Interviewer: The target is the PhnA protein from Verrucomicrobiae: MAALQSFGKDLARRAKSKCELCERAGEKLRIFEVPPEQRDPDMGRCLLLCGRCYEQADEPRRFQPGEHWRVLAGMAWSEIPMVQVMAVRLLRRQQDTQAWAREALATLDLEEEMETLVTECV

The starting binder is an antibody Fv: VH: EVKLVESGGGLVQPGGSLSLSCAASGFKFEKAIMTWVRQPPGKALEWLALIKNKGKVETTEYSASVKGRFTISRDNSQSILYLQMNALRAEDSATYYCTRLDSRIPGLKYWGQGTTLTVSS VL: DIQMTQSPASLSVSVGETVTITCRATKNIDNLLAWYQQKQGRSPQLLVYAASKLLDGVPSRFSGSGSGTQFSLRINSLQSEDFGNYYCQHIFSGHYTFGGGTKLEIK

Predicted starting complex, target first:
């Protein structure tokens, strides 16, 4: 969508040209809209992600639990709301199979407003 | 402006008891994770305990060195954190710090200036 | 419980040198590691969180790295105000254990 691409410069500045979930640099980054999809484009609901994070975050069936996501333990504390939302959602997808994900979630004390945002995805 | 002020330190005999207080302001105290950390003179920092809410349930964690002897608690209406210390020993002599874990920073960003406990025989 | 082994215990260096302090955990703690600076007579101050993120206001000559069980704090072009004690700490699993500390002294 052409409107999303207008955010690219500002998103790249916020992200310091790194993936906003795994922090990899030097890769092509894609604009990811955090679910649920908004009627109007909203930069505050967008992340810049590398291809691996994008594909796995976009489709739950493509999601692969494992070591790639251990960086989310710290990212779940992010000051950027949608980074925090996605980090927590992706940790919760892993909590039944990955003990480290359960432990990372146990360190968090999410505010009620953030909990609402995390869980609003259908 | 987050502000944490410890008080209640002093001189106590071995086997005695003492309660420390930490007056807090500048944040939503009841939603924060609060901790106690101590430092014996010339020695390393030692984390002691934390208190947090998960939903409406208050939970606590303790280091092995103080579990069963120390109790962390808080009065959310007055924004005061407490550490009740019983069965005090010489090795409990230290400066005690009240600290707060920030909601977005996985680290102890906020520290009081400390209050000193001396346990002398 | 998770233990943190910090090395070296002390280090004597000159202004302008580069210093590396290491911290090892007995279990994988992901990136949930923090670094603190403490000057004599003062409360500790958070420098680094999540292994590599600098707290606002911390000079860029400080950097943290590592994940899992091995972590480092690097100080480039050491300044006179950087001397003091340094501590690592994990916040994994609700127990917030500190390392034994590193005393950084002027040579």
């Amino acid at each position: 969508m052409a409107a999303l691409q207008s955010f690219g410069k500002d998103l790249a500045r916020r992200a310091k040209s790194k993936c906003e979930l795994c922090e990899r640099a030097g890769e092509k980054l894609r604009i990811f809209e955090v679910p649920p999809e908004q009627r109007d484009p909203d930069m505050g609901r967008c992340l810049l992600l590398c291809g691996r994070c994008y594909e796995q975050a976009d489709e739950p069936r493509r999601f692969q639990p494992g070591e790639h996501w251990r960086v989310l333990a710290g990212m779940a504390w992010s000051e950027i709301p949608m980074v925090q939302v996605m980090a927590v959602r992706l940790l919760r997808r892993q909590q039944d199979t990955q003990a480290w994900a359960r432990e990372a979630l146990a360190t968090l004390d999410l505010e009620e407003e953030m909990e609402t945002l995390v869980t609003e995805c259908v | 402006e987050v502000k944490l002020v410890e008080s209640g330190g002093g001189l106590v005999q071995p086997g005695g008891s003492l309660s420390l207080s930490c007056a807090a302001s500048g944040f939503k105290f009841e939603k924060a994770i609060m901790t106690w950390v101590r430092q014996p003179p010339g020695k390393a920092l030692e984390w002691l305990a934390l208190i947090k809410n998960k939903g409406k349930v208050e939970t606590t964690e303790y280091s092995a060195s103080v579990k069963g002897r120390f109790t962390i608690s808080r009065d959310n209406s007055q924004s005061i954190l407490y550490l009740q210390m019983n069965a005090l020993r010489a090795e409990d002599s230290a400066t005690y710090y009240c600290t707060r874990l920030d909601s977005r920073i996985p680290g102890l960003k906020y520290w009081g200036q400390g209050t000193t406990l001396t346990v002398s025989s | 419980d998770i233990q943190m082994t910090q090395s070296p215990a002390s280090l004597s260096v000159s202004v302008g040198e580069t210093v590396t302090i290491t911290c090892r955990a007995t279990k994988n703690i992901d990136n949930l590691l923090a670094w603190y600076q403490q000057k004599q007579g003062r409360s500790p101050q958070l420098l680094v969180y999540a292994a590599s993120k600098l707290l606002d206001g911390v000079p860029s000559r400080f950097s943290g790295s590592g994940s899992g069980t091995q972590f480092s704090l690097r100080i480039n072009s050491l300044q006179s105000e950087d001397f003091g004690n340094y501590y690592c700490q994990h916040i994994f699993s609700g127990h917030y254990t500190f390392g034994g500390g590193t005393k950084l002294e002027i040579k």

Where does it sit?

Designer: On a largely helical surface. Heavy L101, heavy P106 and light I91 surround target W77, heavy I33 meets target loop residue D109, and light D30 forms a salt bridge with target R70. Numbering is sequential along each chain, and residues not marked heavy or light are the target's. All structures and outcomes here are computed, not measured.

Interviewer: Does heavy L101Y with light L32W make the binder stick better?

Designer: No, predicted binding is far worse. The leucines lie against W77 and A73 respectively, and the variant has no reliable placement. Larger rings may crowd this patch.

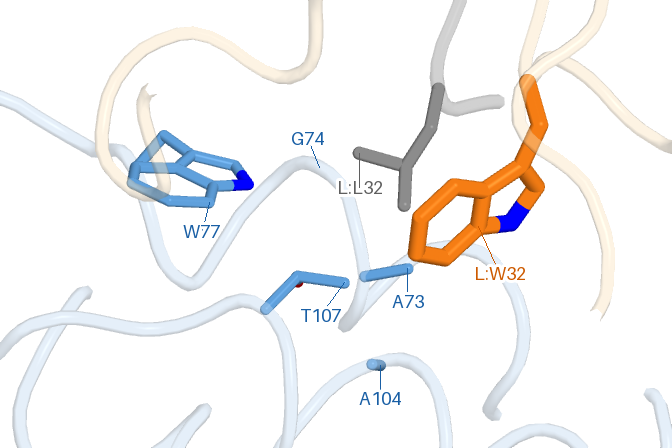
Light L32W near target A73, G74 and W77, with the old side chain gray, the new one orange and target residues blue. Here and below, any dashes link polar atoms that lie close in one sampled model; the text goes by what most predictions agree on, which may be fewer bonds.

Interviewer: Does heavy R104H compromise recognition?

Designer: No, predicted recognition improves. In CDR-H3, arginine only grazes W77, S78 and E79. Histidine hydrogen-bonds to the W77 and S78 backbones and rests against S78 and E79, so its compact polar ring seems to fit this helix end. Although heavy I33 loses its D109 contact, this becomes the running best.

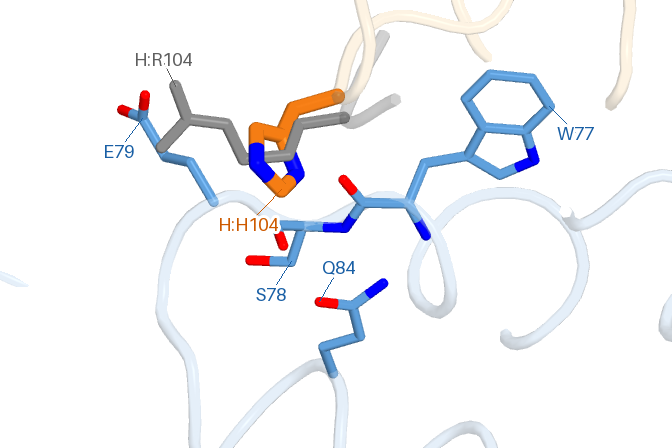
Heavy R104H near target W77, S78 and E79.

Interviewer: Which way does affinity move with heavy N53H, light D30K and light F92L?

Designer: Sharply downward in the prediction. The old residues respectively brush D109, pair with R70 and lean on E103; the variant finds no dependable pose. Lysine beside R70 could be repelled, but no edit is isolated.

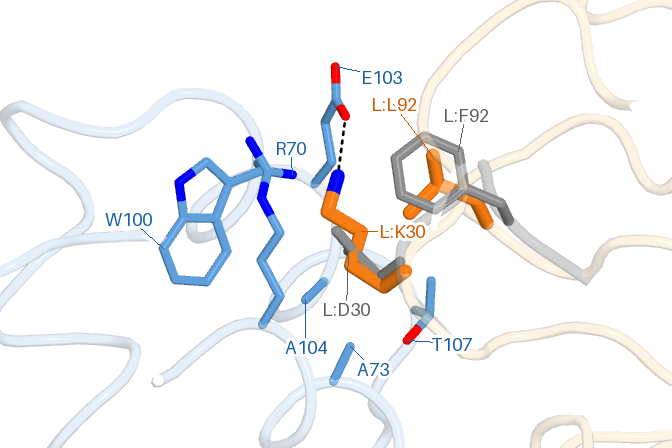
Light D30K and light F92L near target R70, W100 and E103.

Interviewer: Do heavy K56N, light D30A and light Y96R improve binding?

Designer: Yes, in the model, and all three carry forward. Two previously idle positions engage: heavy N56 hydrogen-bonds to D109, and light R96 to the T107 backbone. Heavy I33, heavy K52 and heavy N53 also gain D109 contacts. These gains apparently outweigh losing light D30's salt bridge and nearby CDR-L1 hydrogen bonds.

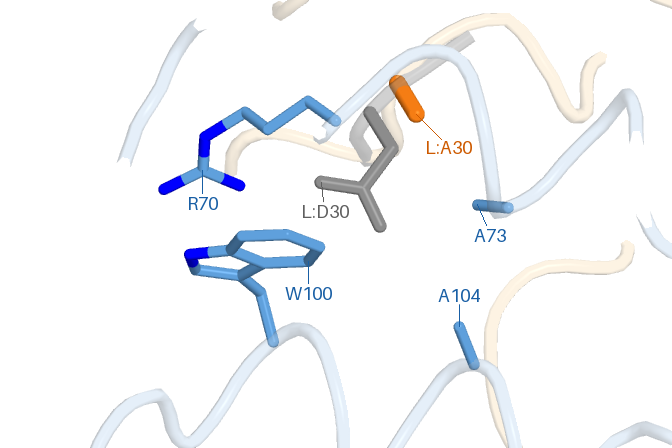
Light D30A near target R70 and A73.

Interviewer: Do heavy H104S, light K53M and light I91N compromise recognition?

Designer: Yes, predicted recognition suffers greatly. Serine loses histidine's bonds to the target backbone, light N91 leaves W77, and CDR-H2 contacts with D109 fall away. Light K53 only skims E23 beforehand, so I suspect the two edits beside W77.

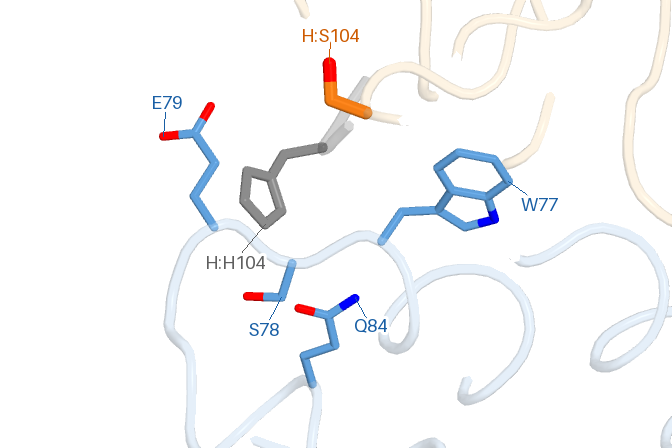
Heavy H104S near target W77, S78 and E79.

Interviewer: Where does affinity go with heavy S103K?

Designer: It is predicted to stay about level. Serine grazes W77, whereas lysine forms a salt bridge with E111. The cost of stripping water from the charges may offset their attraction. The running best stands.

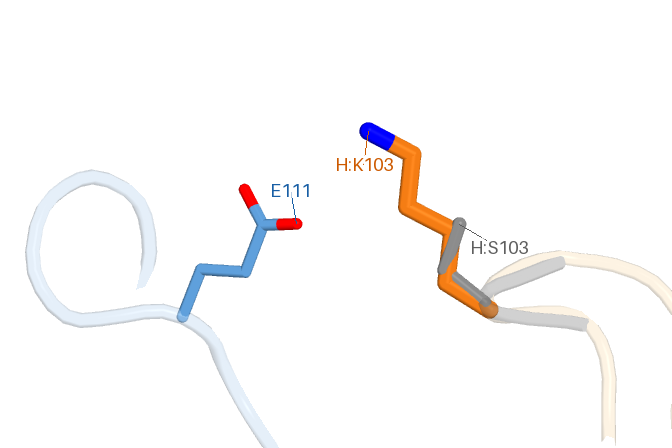
Heavy S103K near target E111.

Interviewer: Do heavy N53G, heavy H104F and heavy P106N make it stick better?

Designer: No, modelled binding is far worse, with no trustworthy pose. Glycine lacks the amide that bonds to D109, phenylalanine cannot make histidine's hydrogen bonds, and asparagine puts a polar group where proline meets W77. Any of these could matter.

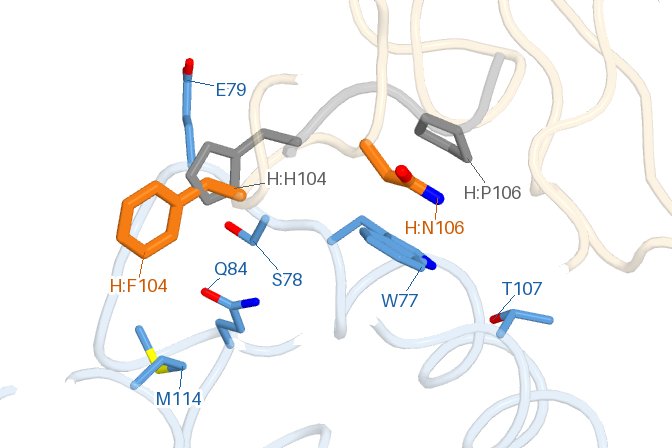
Heavy H104F and heavy P106N near target W77, S78 and E79.

Interviewer: Is recognition compromised by light L32G and light S93Q?

Designer: Yes, severely, and the prediction cannot place the binder with confidence. Light L32 covers A73 and G74, while light S93 just reaches T107. Glycine may leave a gap over those small helix residues, or glutamine may be too long.

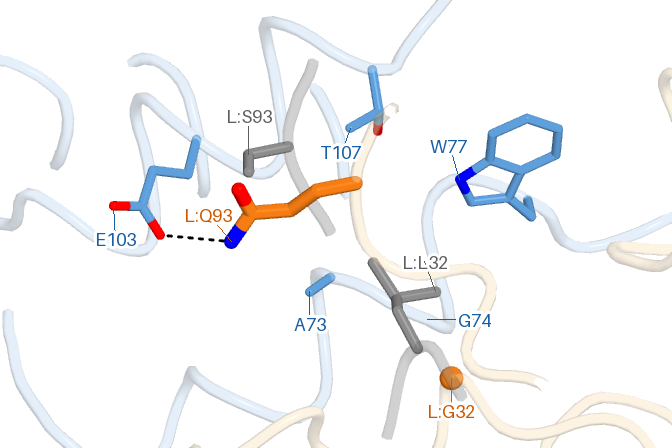
Light L32G and light S93Q near target A73, G74 and T107.

Interviewer: Which direction does affinity take with heavy I33L and light G94A?

Designer: Upward, as computed, so both stay. Leucine touches D109 as isoleucine does, and alanine adds a faint contact with T107. Heavy N53 gains a hydrogen bond to the L110 backbone and light R96 one to T107, though heavy N56 loses packing on D109 and light F92 on E103. A subtle reseating may explain the gain.

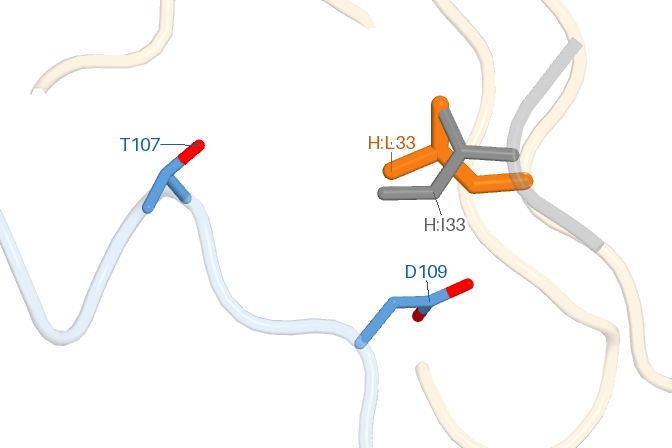
Heavy I33L near target T107 and D109.

Interviewer: Does binding improve with heavy N53E and light I91V?

Designer: No, it is predicted to weaken. Glutamate loses asparagine's hydrogen bonds to D109 and L110, plausibly because the acidic loop repels it. The shorter valine also loses contact with W77 and a backbone bond to T107.

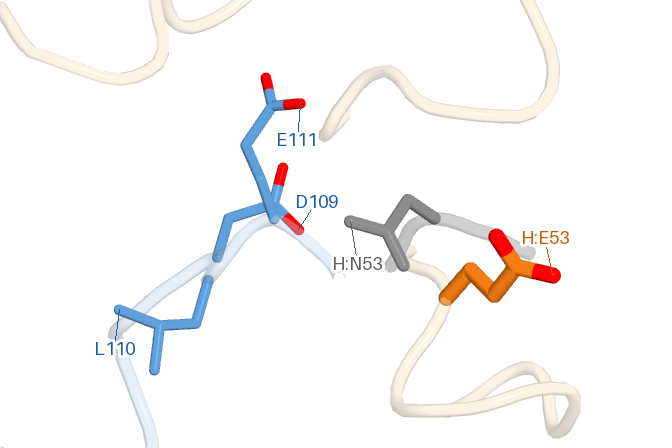
Heavy N53E near target D109, L110 and E111.

Interviewer: Do heavy N53Y, heavy H104M and light F92S compromise recognition?

Designer: Yes, modelled recognition falls steeply. Tyrosine lets go of D109 and L110, methionine retains only the E79 contact, and serine gives up phenylalanine's packing against A73 and W100. The harm may be shared among all three patches.

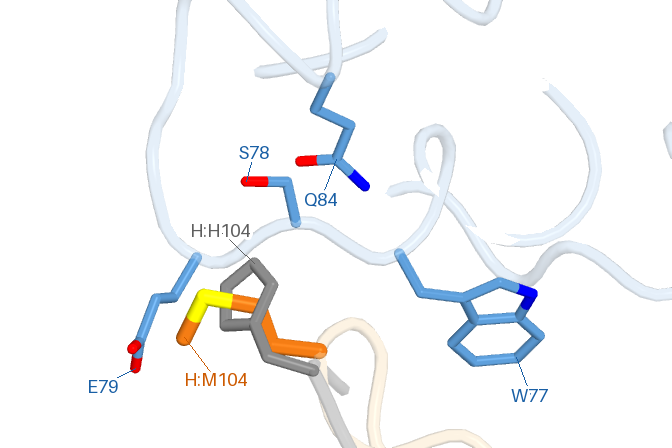
Heavy H104M near target W77, S78 and E79.

Interviewer: Which way does heavy P106L move affinity?

Designer: Far downward in the prediction. Leucine still touches W77, but light I91 loses that residue, heavy H104 its packing on S78, and heavy N53 its bond to L110. Proline's rigid ring probably shapes CDR-H3 so that its neighbours fit.

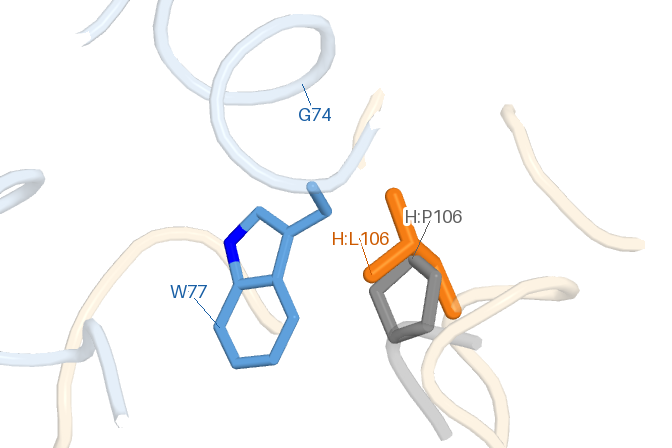
Heavy P106L near target G74 and W77.

Interviewer: Do light A30T, light N31S and light S93H make it stick better?

Designer: No, expected binding is worse. Threonine keeps alanine's R70 contact, and serine loses a glancing touch on G74. Histidine settles against E103, while light K27 loses its salt bridge there, perhaps a poor exchange.

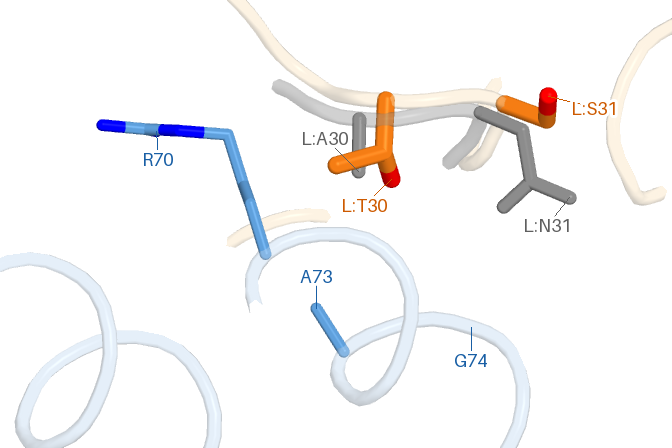
Light A30T and light N31S near target R70, A73 and G74.

Interviewer: Does recognition suffer with light I91Y and light F92Y?

Designer: Yes, greatly, with no reliable pose predicted. Light I91 sits against W77, and light F92 against A73 and W100. These largely nonpolar contacts may leave no room for extra bulk or hydroxyl groups.

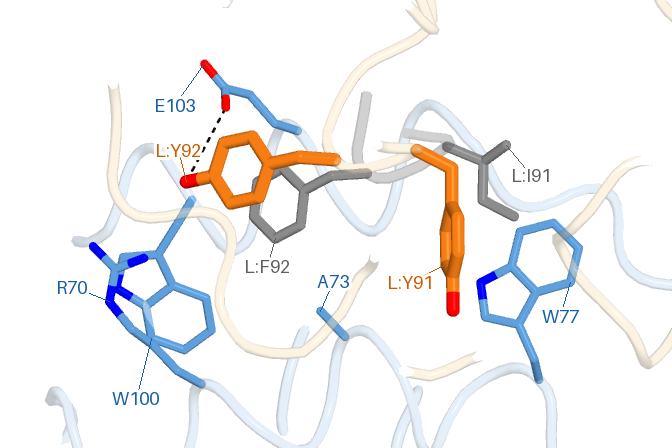
Light I91Y and light F92Y near target A73, W77 and W100.

Interviewer: Where does affinity move with heavy G55F?

Designer: Essentially nowhere in the model. Glycine hardly reaches E112, while phenylalanine lies along E112 and E115. A ring against charged side chains may gain little, and the running best is unchanged.

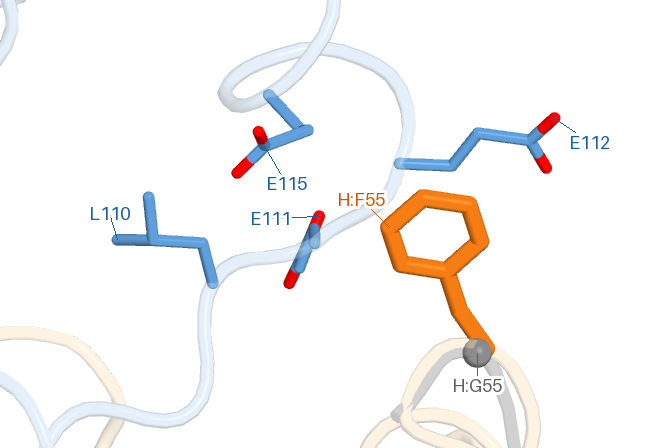
Heavy G55F near target E111, E112 and E115.

Interviewer: Do heavy G55F, heavy S103K and light L32V together improve binding?

Designer: Yes, predicted binding improves, and all three join the running best. Phenylalanine covers E111, E112 and E115, and lysine pairs with E111. Valine keeps A73 but releases G74, while the light S93 backbone gains a bond to T107. Each heavy edit is neutral alone, so either valine or the combination could be responsible.

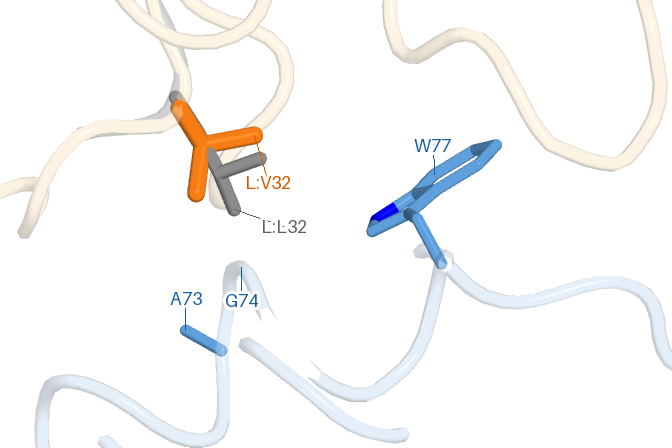
Light L32V near target A73, G74 and W77.

Interviewer: Do heavy P106R and light F92I compromise recognition?

Designer: Yes, predicted recognition is far poorer, and the placement is uncertain. The edits remove the proline against W77 and the aromatic ring against A73 and W100. That fits a shaping role for proline, though either edit could contribute.

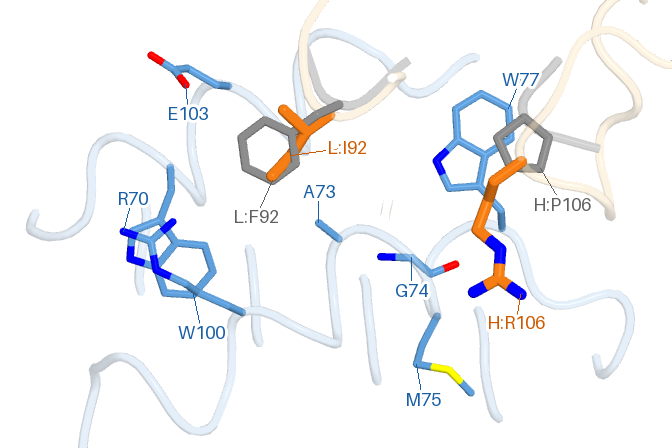
Heavy P106R and light F92I near target A73, W77 and W100.

Interviewer: Which design is best overall?

Designer: The one carrying heavy I33L, G55F, K56N, S103K and R104H, with light D30A, L32V, G94A and Y96R. Its modelled interface is confident, and it is predicted to bind far better than the start. Its sequence is: VH: EVKLVESGGGLVQPGGSLSLSCAASGFKFEKALMTWVRQPPGKALEWLALIKNKFNVETTEYSASVKGRFTISRDNSQSILYLQMNALRAEDSATYYCTRLDKHIPGLKYWGQGTTLTVSS VL: DIQMTQSPASLSVSVGETVTITCRATKNIANVLAWYQQKQGRSPQLLVYAASKLLDGVPSRFSGSGSGTQFSLRINSLQSEDFGNYYCQHIFSAHRTFGGGTKLEIK

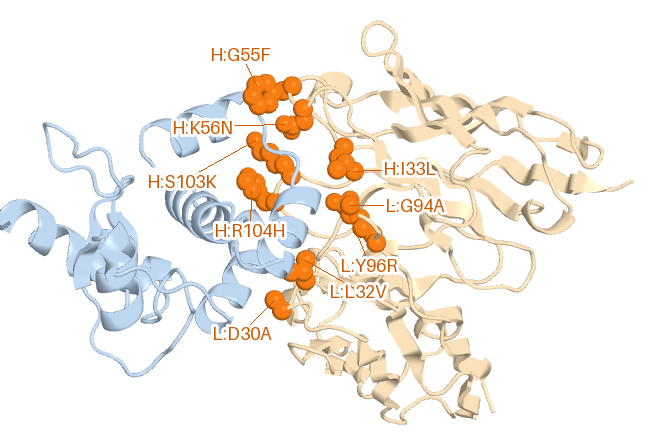
The final complex, with the target pale blue, the binder pale orange and side chains that differ from the start as orange spheres.

Interviewer: What does this target want from a binder?

Designer: The predictions favor compact nonpolar side chains around W77, namely heavy L101, heavy P106 and light I91, with heavy H104 bonding to the adjacent backbone. Single edits support the proline and histidine most directly. Along the helices, they favor a modest aliphatic residue at light 32 against A73, and phenylalanine at light 92 against A73 and W100.

From T107 to L110, they favor hydrogen-bond donors: heavy K52, heavy N53, heavy N56 and light R96. Heavy F55 and heavy K103 reach the glutamates beyond, though neither helps alone.

They argue against replacing heavy P106 and, on evidence from combined edits, against an acid facing D109, larger rings around W77, or stripping the side chains that cover A73.